A glutamate on a strand of the target, close to a proline and a tryptophan, marks the site on this DUF952 domain-containing protein from Alphaproteobacteria. Facing it is a 69-residue minibinder that reaches the site with two helices. Everything said here about structure and binding comes from computed predictions, and none of it is measured.

Target: MGQVIYKILTVEADAQLQRDASLTQAGIDAADGYIHFSDAAQLETTLEAHFAGHDDLIILAVDAAACGAALRWEPSRDEVLFPHLYGPLKEEMVGARLRLNAARDGLSAFLNGAVA

Starting binder: QPPSRDEALRRLNERFQRLYEEHYARLAGMDFPSEREARRARRRLARDYRRAYPADVERIEREAARAAR

Folding the sequences together gives this model.
């Protein structure tokens, strides 16, 4: 069993991923040239620091092994390793989804058992 | 039996992640003269990783391509 990684999307971006089966980097990801993912602890930190009170977010759970060689764990903030995807995010990589409200209902359960 | 390409890459990813995190933790426990020196050590670790990991990926990819002939 490989490591599970997570991506925060808007509902709109998730809808595009489902329609196109693929999502390329946009916004901050486009400037960096890869799609930023998080492990579980990094995800929680990011939600608190940058998405406090945000509603209508989608959390994707992805098996890191499904990304193949396009996934690199690279030093980033504070020289800590973050998972970076060099290529499009494919619908087939997605193992599970959680729609996340401002109260964060279901998040702990999702992070503890999101991918079977 | 040698691992498949995908298994070799997965093992490489796990190995580099584990070793990097172990070294990072070791640096965090060391007594440096200043925060600047501590940060410099972490940046050196990050640079060494950025050089070594892609080179190992390329080696695995070349070996897999040769085996497929």

Each round mutates the parent sequence, the best binder so far, and is judged against it.

## Round 1

In R10S+E21D+R43Q+A46L, binder Arg10 and Glu21 only graze target Ala65 and Leu81, respectively. Binder Arg43 and Ala46 rest on target Glu79, and Ala46 also meets Pro75. Is the variant predicted to bind better, worse or the same?

Result: Far worse, with no reliable placement on the target. Leucine may crowd a spot that suits alanine, but four simultaneous mutations leave the cause open.

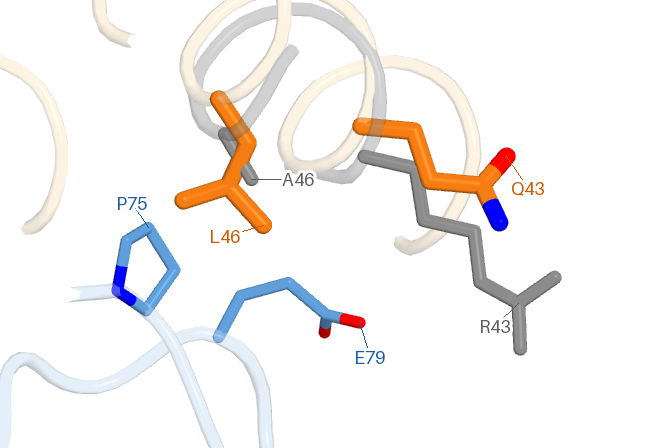
A46L and R43Q overlaid on the parent's pose by target Pro75 and Glu79, with old side chains gray, new ones orange and target residues blue. These views use one predicted model apiece and draw its polar contacts as dashes; the text follows the consensus of the predictions, so the two can differ.

## Round 2

E14N changes a residue on the binder's first helix that has no steady target contact. Would swapping it in improve predicted binding?

Result: No, it is a large setback, and the binder finds no convincing pose. The contacts do not explain this.

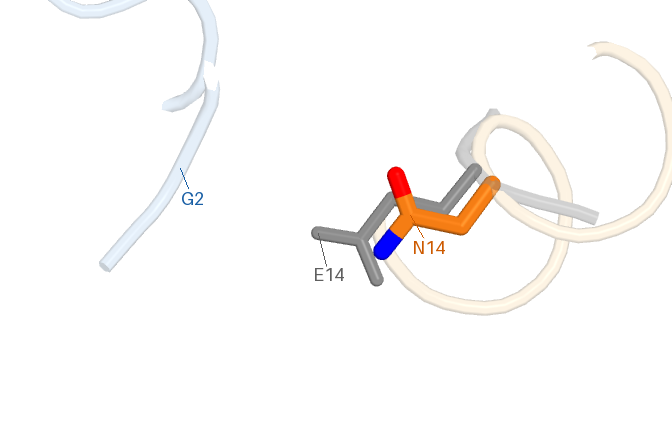
E14N overlaid on the parent's pose, near target Gly2.

## Round 3

Next is Q17R+Y20W+Y49F+D56E. Binder Gln17 hydrogen-bonds to target Gln3 and lies against Trp73 and Leu81. Binder Tyr20 and Tyr49 both touch target Pro75 and bond to the backbone at Glu79 and Trp73, respectively; Tyr20 also meets Leu81. Binder Asp56 has no steady partner. Does predicted affinity rise or fall?

Result: It falls steeply, and the placement becomes uncertain. Both tyrosine hydroxyls disappear, which may cost backbone bonds, though no mutation is isolated.

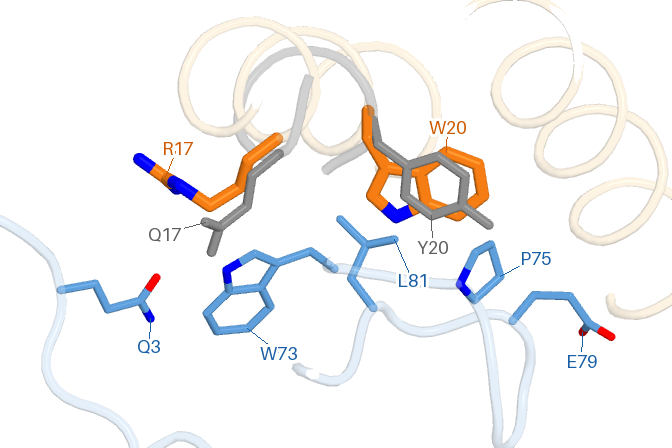
Q17R and Y20W overlaid on the parent's pose, with target Gln3, Trp73, Pro75, Glu79 and Leu81.

## Round 4

E58R reverses a charge on the binder's second helix, where Glu58 makes no lasting target contact. Is predicted binding better, worse or the same?

Result: Better, and E58R joins the parent sequence. Arg58 has no steady partner either, so direct contacts cannot account for the gain.

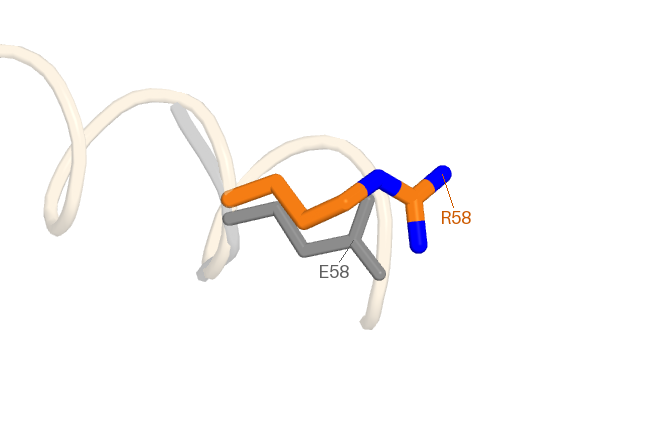
E58R with the old binder overlaid on the new pose, and no target residue near enough to draw.

## Round 5

In E21D+R43H, binder Glu21 now rests on target Leu81, and binder Arg43 forms a salt bridge with target Glu79. Would this swap improve predicted binding?

Result: No, it is a setback. The shorter Asp21 hardly reaches Leu81, and His43 offers Glu79 a hydrogen bond in place of the salt bridge. Binder Tyr49 and Arg50 gain packing, but binder Asn13 and Gln17 lose bonds to target Ala69 and Trp73, respectively. Reduced reach and charge may both matter.

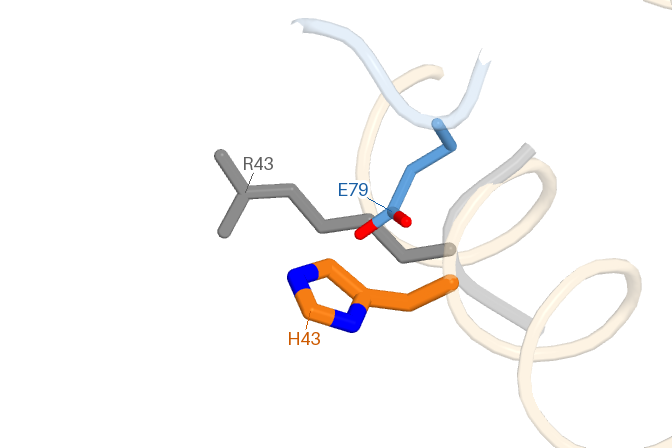
R43H beside target Glu79.

## Round 6

Consider L9Q+N13L+Y20H+Y49W. Binder Leu9 lies against target Ala69, binder Asn13 bonds to the backbone of target Ala69 and Leu71, and both tyrosines meet target Pro75. Is affinity predicted to be gained or lost?

Result: Much is lost, and no pose is dependable. Leucine's side chain cannot hydrogen-bond as asparagine's does, one plausible cause among several.

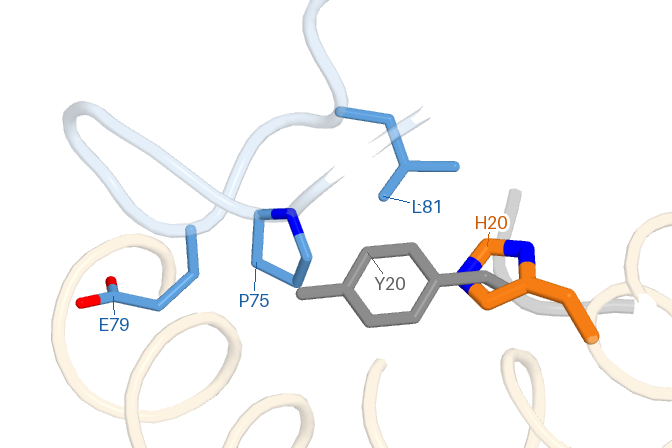
Y20H overlaid on the parent's pose, with target Pro75, Glu79 and Leu81.

## Round 7

Q17W+Y20R replaces binder Gln17, now bonded to target Gln3 and Trp73, and binder Tyr20, which covers target Pro75 and Leu81. Should we expect better, worse or unchanged binding?

Result: Far worse, without a trustworthy pose. Tryptophan may be too bulky here, or arginine a poor substitute for a flat ring on nonpolar surface.

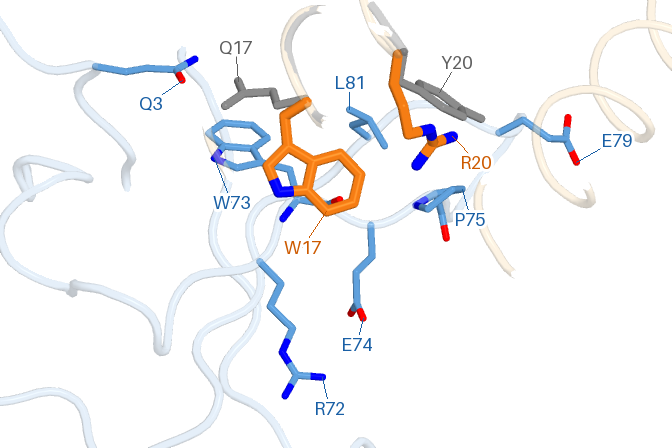
Q17W and Y20R overlaid on the parent's pose, with target Gln3, Arg72 through Pro75, Glu79 and Leu81.

## Round 8

In L9F+Y20H+Y24Q+R43T, binder Leu9 touches target Ala69, while binder Tyr20, Tyr24 and Arg43 all engage target Glu79. Tyr24 also meets target Val80 and bonds to the Asp78 backbone. Would adopting these improve predicted binding?

Result: No, it is a severe setback, with no settled placement. Changing so many of Glu79's partners together probably removes too much support.

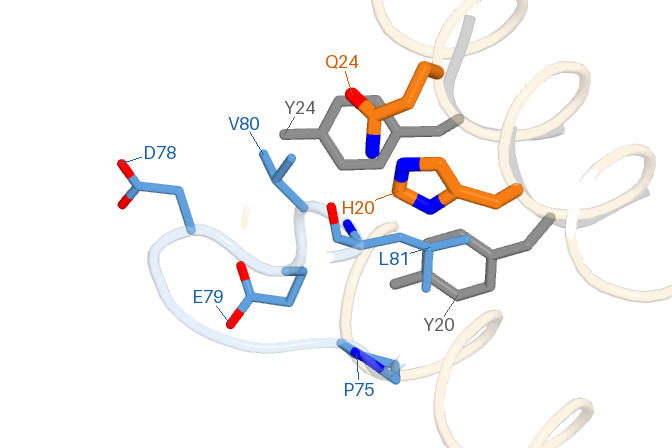
Y20H and Y24Q overlaid on the parent's pose, with target Pro75 and Asp78 through Leu81.

## Round 9

Y20K+R43H replaces binder Tyr20, bonded to the backbone of target Glu79, and binder Arg43, paired with its charge. Does modelled affinity go up or down?

Result: Sharply down, and the pose is unresolved. His43 allowed a pose in round 5, so suspicion falls on trading the ring at 20 for a flexible lysine.

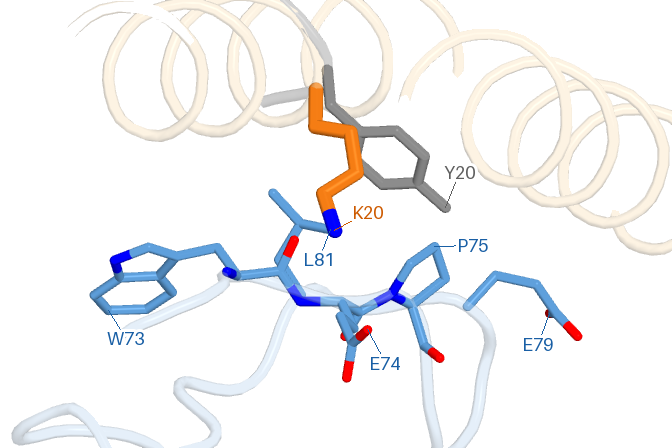
Y20K overlaid on the parent's pose, with target Trp73, Glu74, Pro75, Glu79 and Leu81.

## Round 10

Y49L alters binder Tyr49, which bonds to the backbone of target Trp73 and lies against Glu74 and Pro75. Is the prediction for binding better, worse or the same?

Result: Far worse, with no credible pose. Leucine lacks both ring and hydroxyl. Phenylalanine and tryptophan also fared badly, albeit alongside other mutations, so tyrosine's combination of shape and hydrogen bonding probably matters.

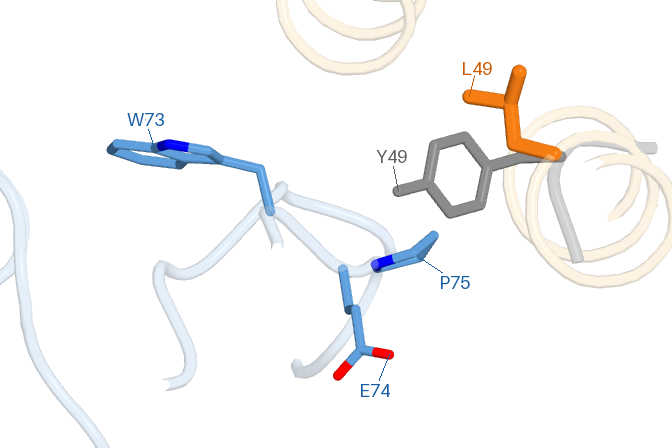
Y49L overlaid on the parent's pose, with target Trp73, Glu74 and Pro75.

## Round 11

With Q17I, we replace the binder glutamine that bonds to target Gln3 and Trp73 and packs against Trp73 and Leu81. Would that improve predicted binding?

Result: No, it is a major setback. Ile17 keeps the packing but loses the hydrogen bonds. The binder shifts, and its Asn13 releases the backbone of target Ala69 and Leu71. Position 17 seems to need a polar tip.

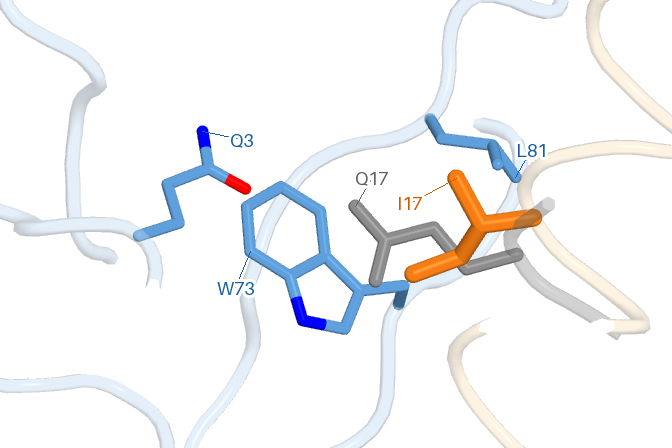
Q17I among target Gln3, Trp73 and Leu81.

## Round 12

In D6K+Y20H+E21K+R43Q, binder Asp6 brushes target Ala69, binder Tyr20 and Glu21 rest on target Leu81, and binder Arg43 pairs with target Glu79. Does the variant gain or lose predicted affinity?

Result: It loses heavily and cannot be placed reliably. Replacing Tyr20 is again a suspect, but so are the altered charges.

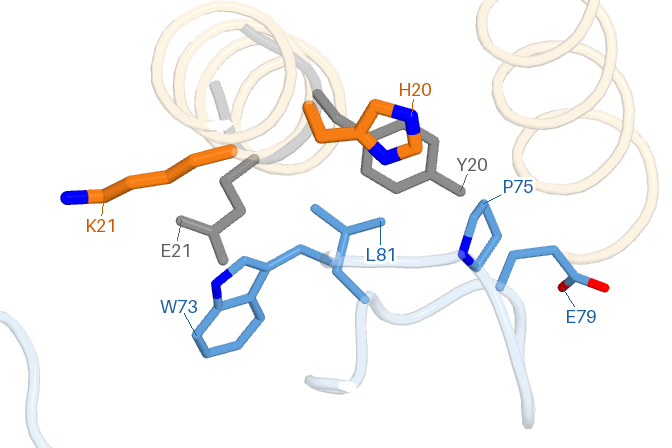
Y20H and E21K overlaid on the parent's pose, with target Trp73, Pro75, Glu79 and Leu81.

## Round 13

E21I+Y53W changes binder Glu21, against target Leu81, and binder Tyr53, against target Arg72. Is computed binding better, worse or the same?

Result: Worse. Both new side chains keep those partners, but binder Asn13 loses its bond to target Ala69, and binder Gln17 its bond to target Trp73. The more hydrophobic pair may nudge the first helix out of its best alignment.

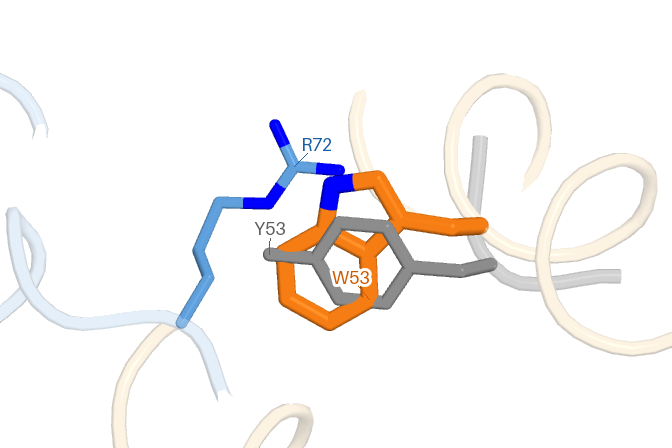
Y53W beside target Arg72.

## Round 14

In R10I+Q17R, binder Arg10 only skims target Gly68 and Ala69, while binder Gln17 engages target Gln3, Trp73 and Leu81. Would this exchange improve predicted binding?

Result: Yes, and both mutations enter the parent sequence. Ile10 packs against Gly68 and Ala69, a small-residue loop that plausibly suits a nonpolar side chain. Arg17 keeps the Gln3 bond and the packing, though not the Trp73 bond. Binder Asp6 settles against Ala69, and binder Asn13 moves from target Ala69 and Leu71 to Arg72 and the Trp73 backbone. Neither mutation earns sole credit, but Arg17 alone seems unlikely to explain round 3.

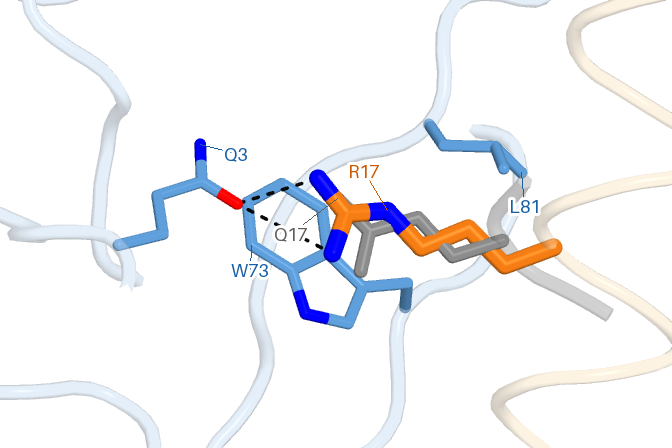
Q17R among target Gln3, Trp73 and Leu81.

## Round 15

R17Q+Y20H changes binder Arg17, bonded to target Gln3, and binder Tyr20, spanning target Pro75, Glu79 and Leu81. Is affinity expected to rise or fall?

Result: It falls a long way, leaving no secure pose. Glutamine served in earlier parents, so His20 is the likelier cause, perhaps too short to match tyrosine's contacts.

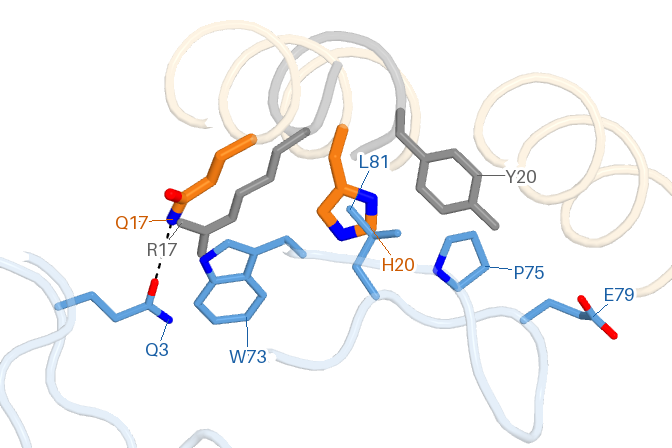
Y20H and R17Q with target Gln3, Trp73, Pro75, Glu79 and Leu81.

## Round 16

R17M acts alone on binder Arg17, which bonds to target Gln3 and lies along Trp73 and Leu81. Is predicted binding better, worse or the same?

Result: Far worse. Met17 packs against target Met1, Trp73 and Leu81 but gives up the Gln3 bond, and binder Arg42 loses its salt bridge to target Glu79. As with isoleucine, packing apparently cannot replace the polar contact.

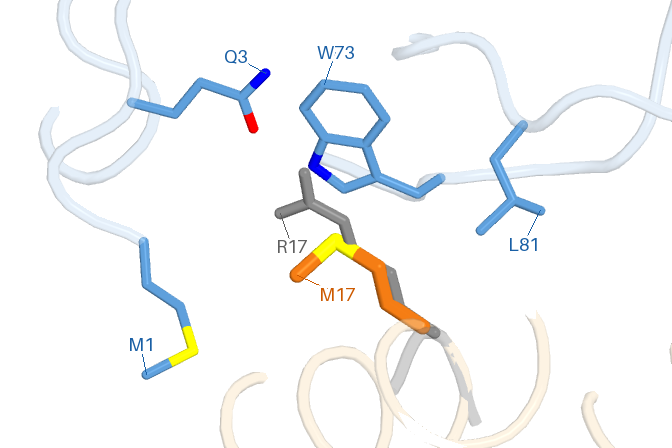
R17M among target Met1, Gln3, Trp73 and Leu81.

## Round 17

In D6E+R42K+A52G+V57A, binder Asp6 rests on target Ala69, and binder Arg42 forms a salt bridge with target Glu79. Binder Ala52 has no steady partner, and binder Val57 grazes target Arg72. Would switching improve predicted binding?

Result: Yes, and all four are kept. The longer Glu6 adds a bond to the Ala69 backbone. Lys42 only packs against Glu79, whose salt bridge now comes from binder Arg50. Binder Asn13 returns from target Arg72 and Trp73 to the Ala69 and Leu71 backbone, while Gly52 and Ala57 make no steady contact. A firmer hold on the loop may help, though no mutation is isolated.

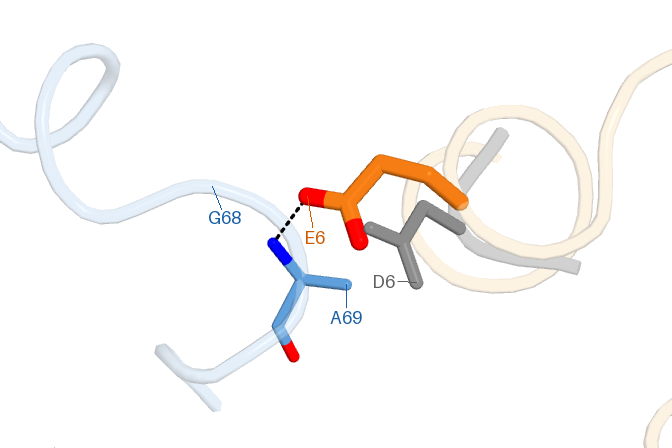
D6E beside target Gly68 and Ala69.

## What the target asks of a binder

The best design carries D6E+R10I+Q17R+R42K+A52G+V57A+E58R. It is predicted to bind far better than the start, with a confidently modelled interface.

Final binder: QPPSREEALIRLNERFRRLYEEHYARLAGMDFPSEREARRAKRRLARDYRRGYPADARRIEREAARAAR

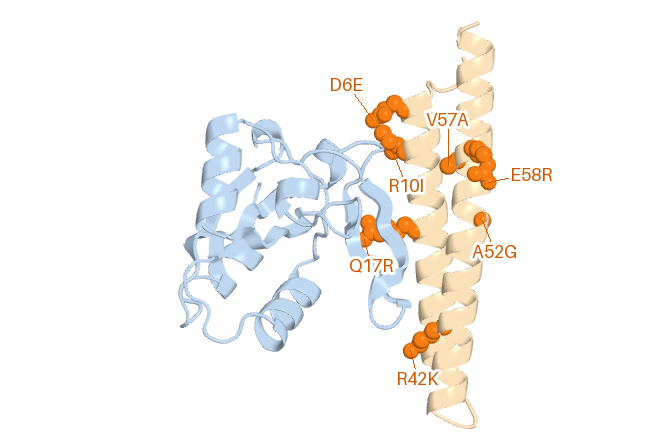
The final complex, target pale blue and binder pale orange, with side chains that differ from the start as orange spheres.

The predictions favor tyrosines at binder positions 20 and 49, packing against target Pro75 and bonding to nearby backbone. Only Tyr49 is tested alone, but every variant replacing Tyr20 fares badly. Position 17 favors a long side chain with a polar tip, arginine or glutamine, that lies along target Trp73 and Leu81 and reaches Gln3.

Around target Glu79, the favored design has basic side chains at binder positions 42, 43 and 50, a small Ala46, and Tyr24. At the target's Gly68 and Ala69 loop, it combines nonpolar Leu9 and Ile10 with backbone bonds from Glu6 and Asn13. These choices are less certain, since none is tested singly.

The predictions argue against a purely nonpolar residue at binder position 17, against replacing either central tyrosine, and against assuming that a position without target contacts, such as Glu14, is free to change.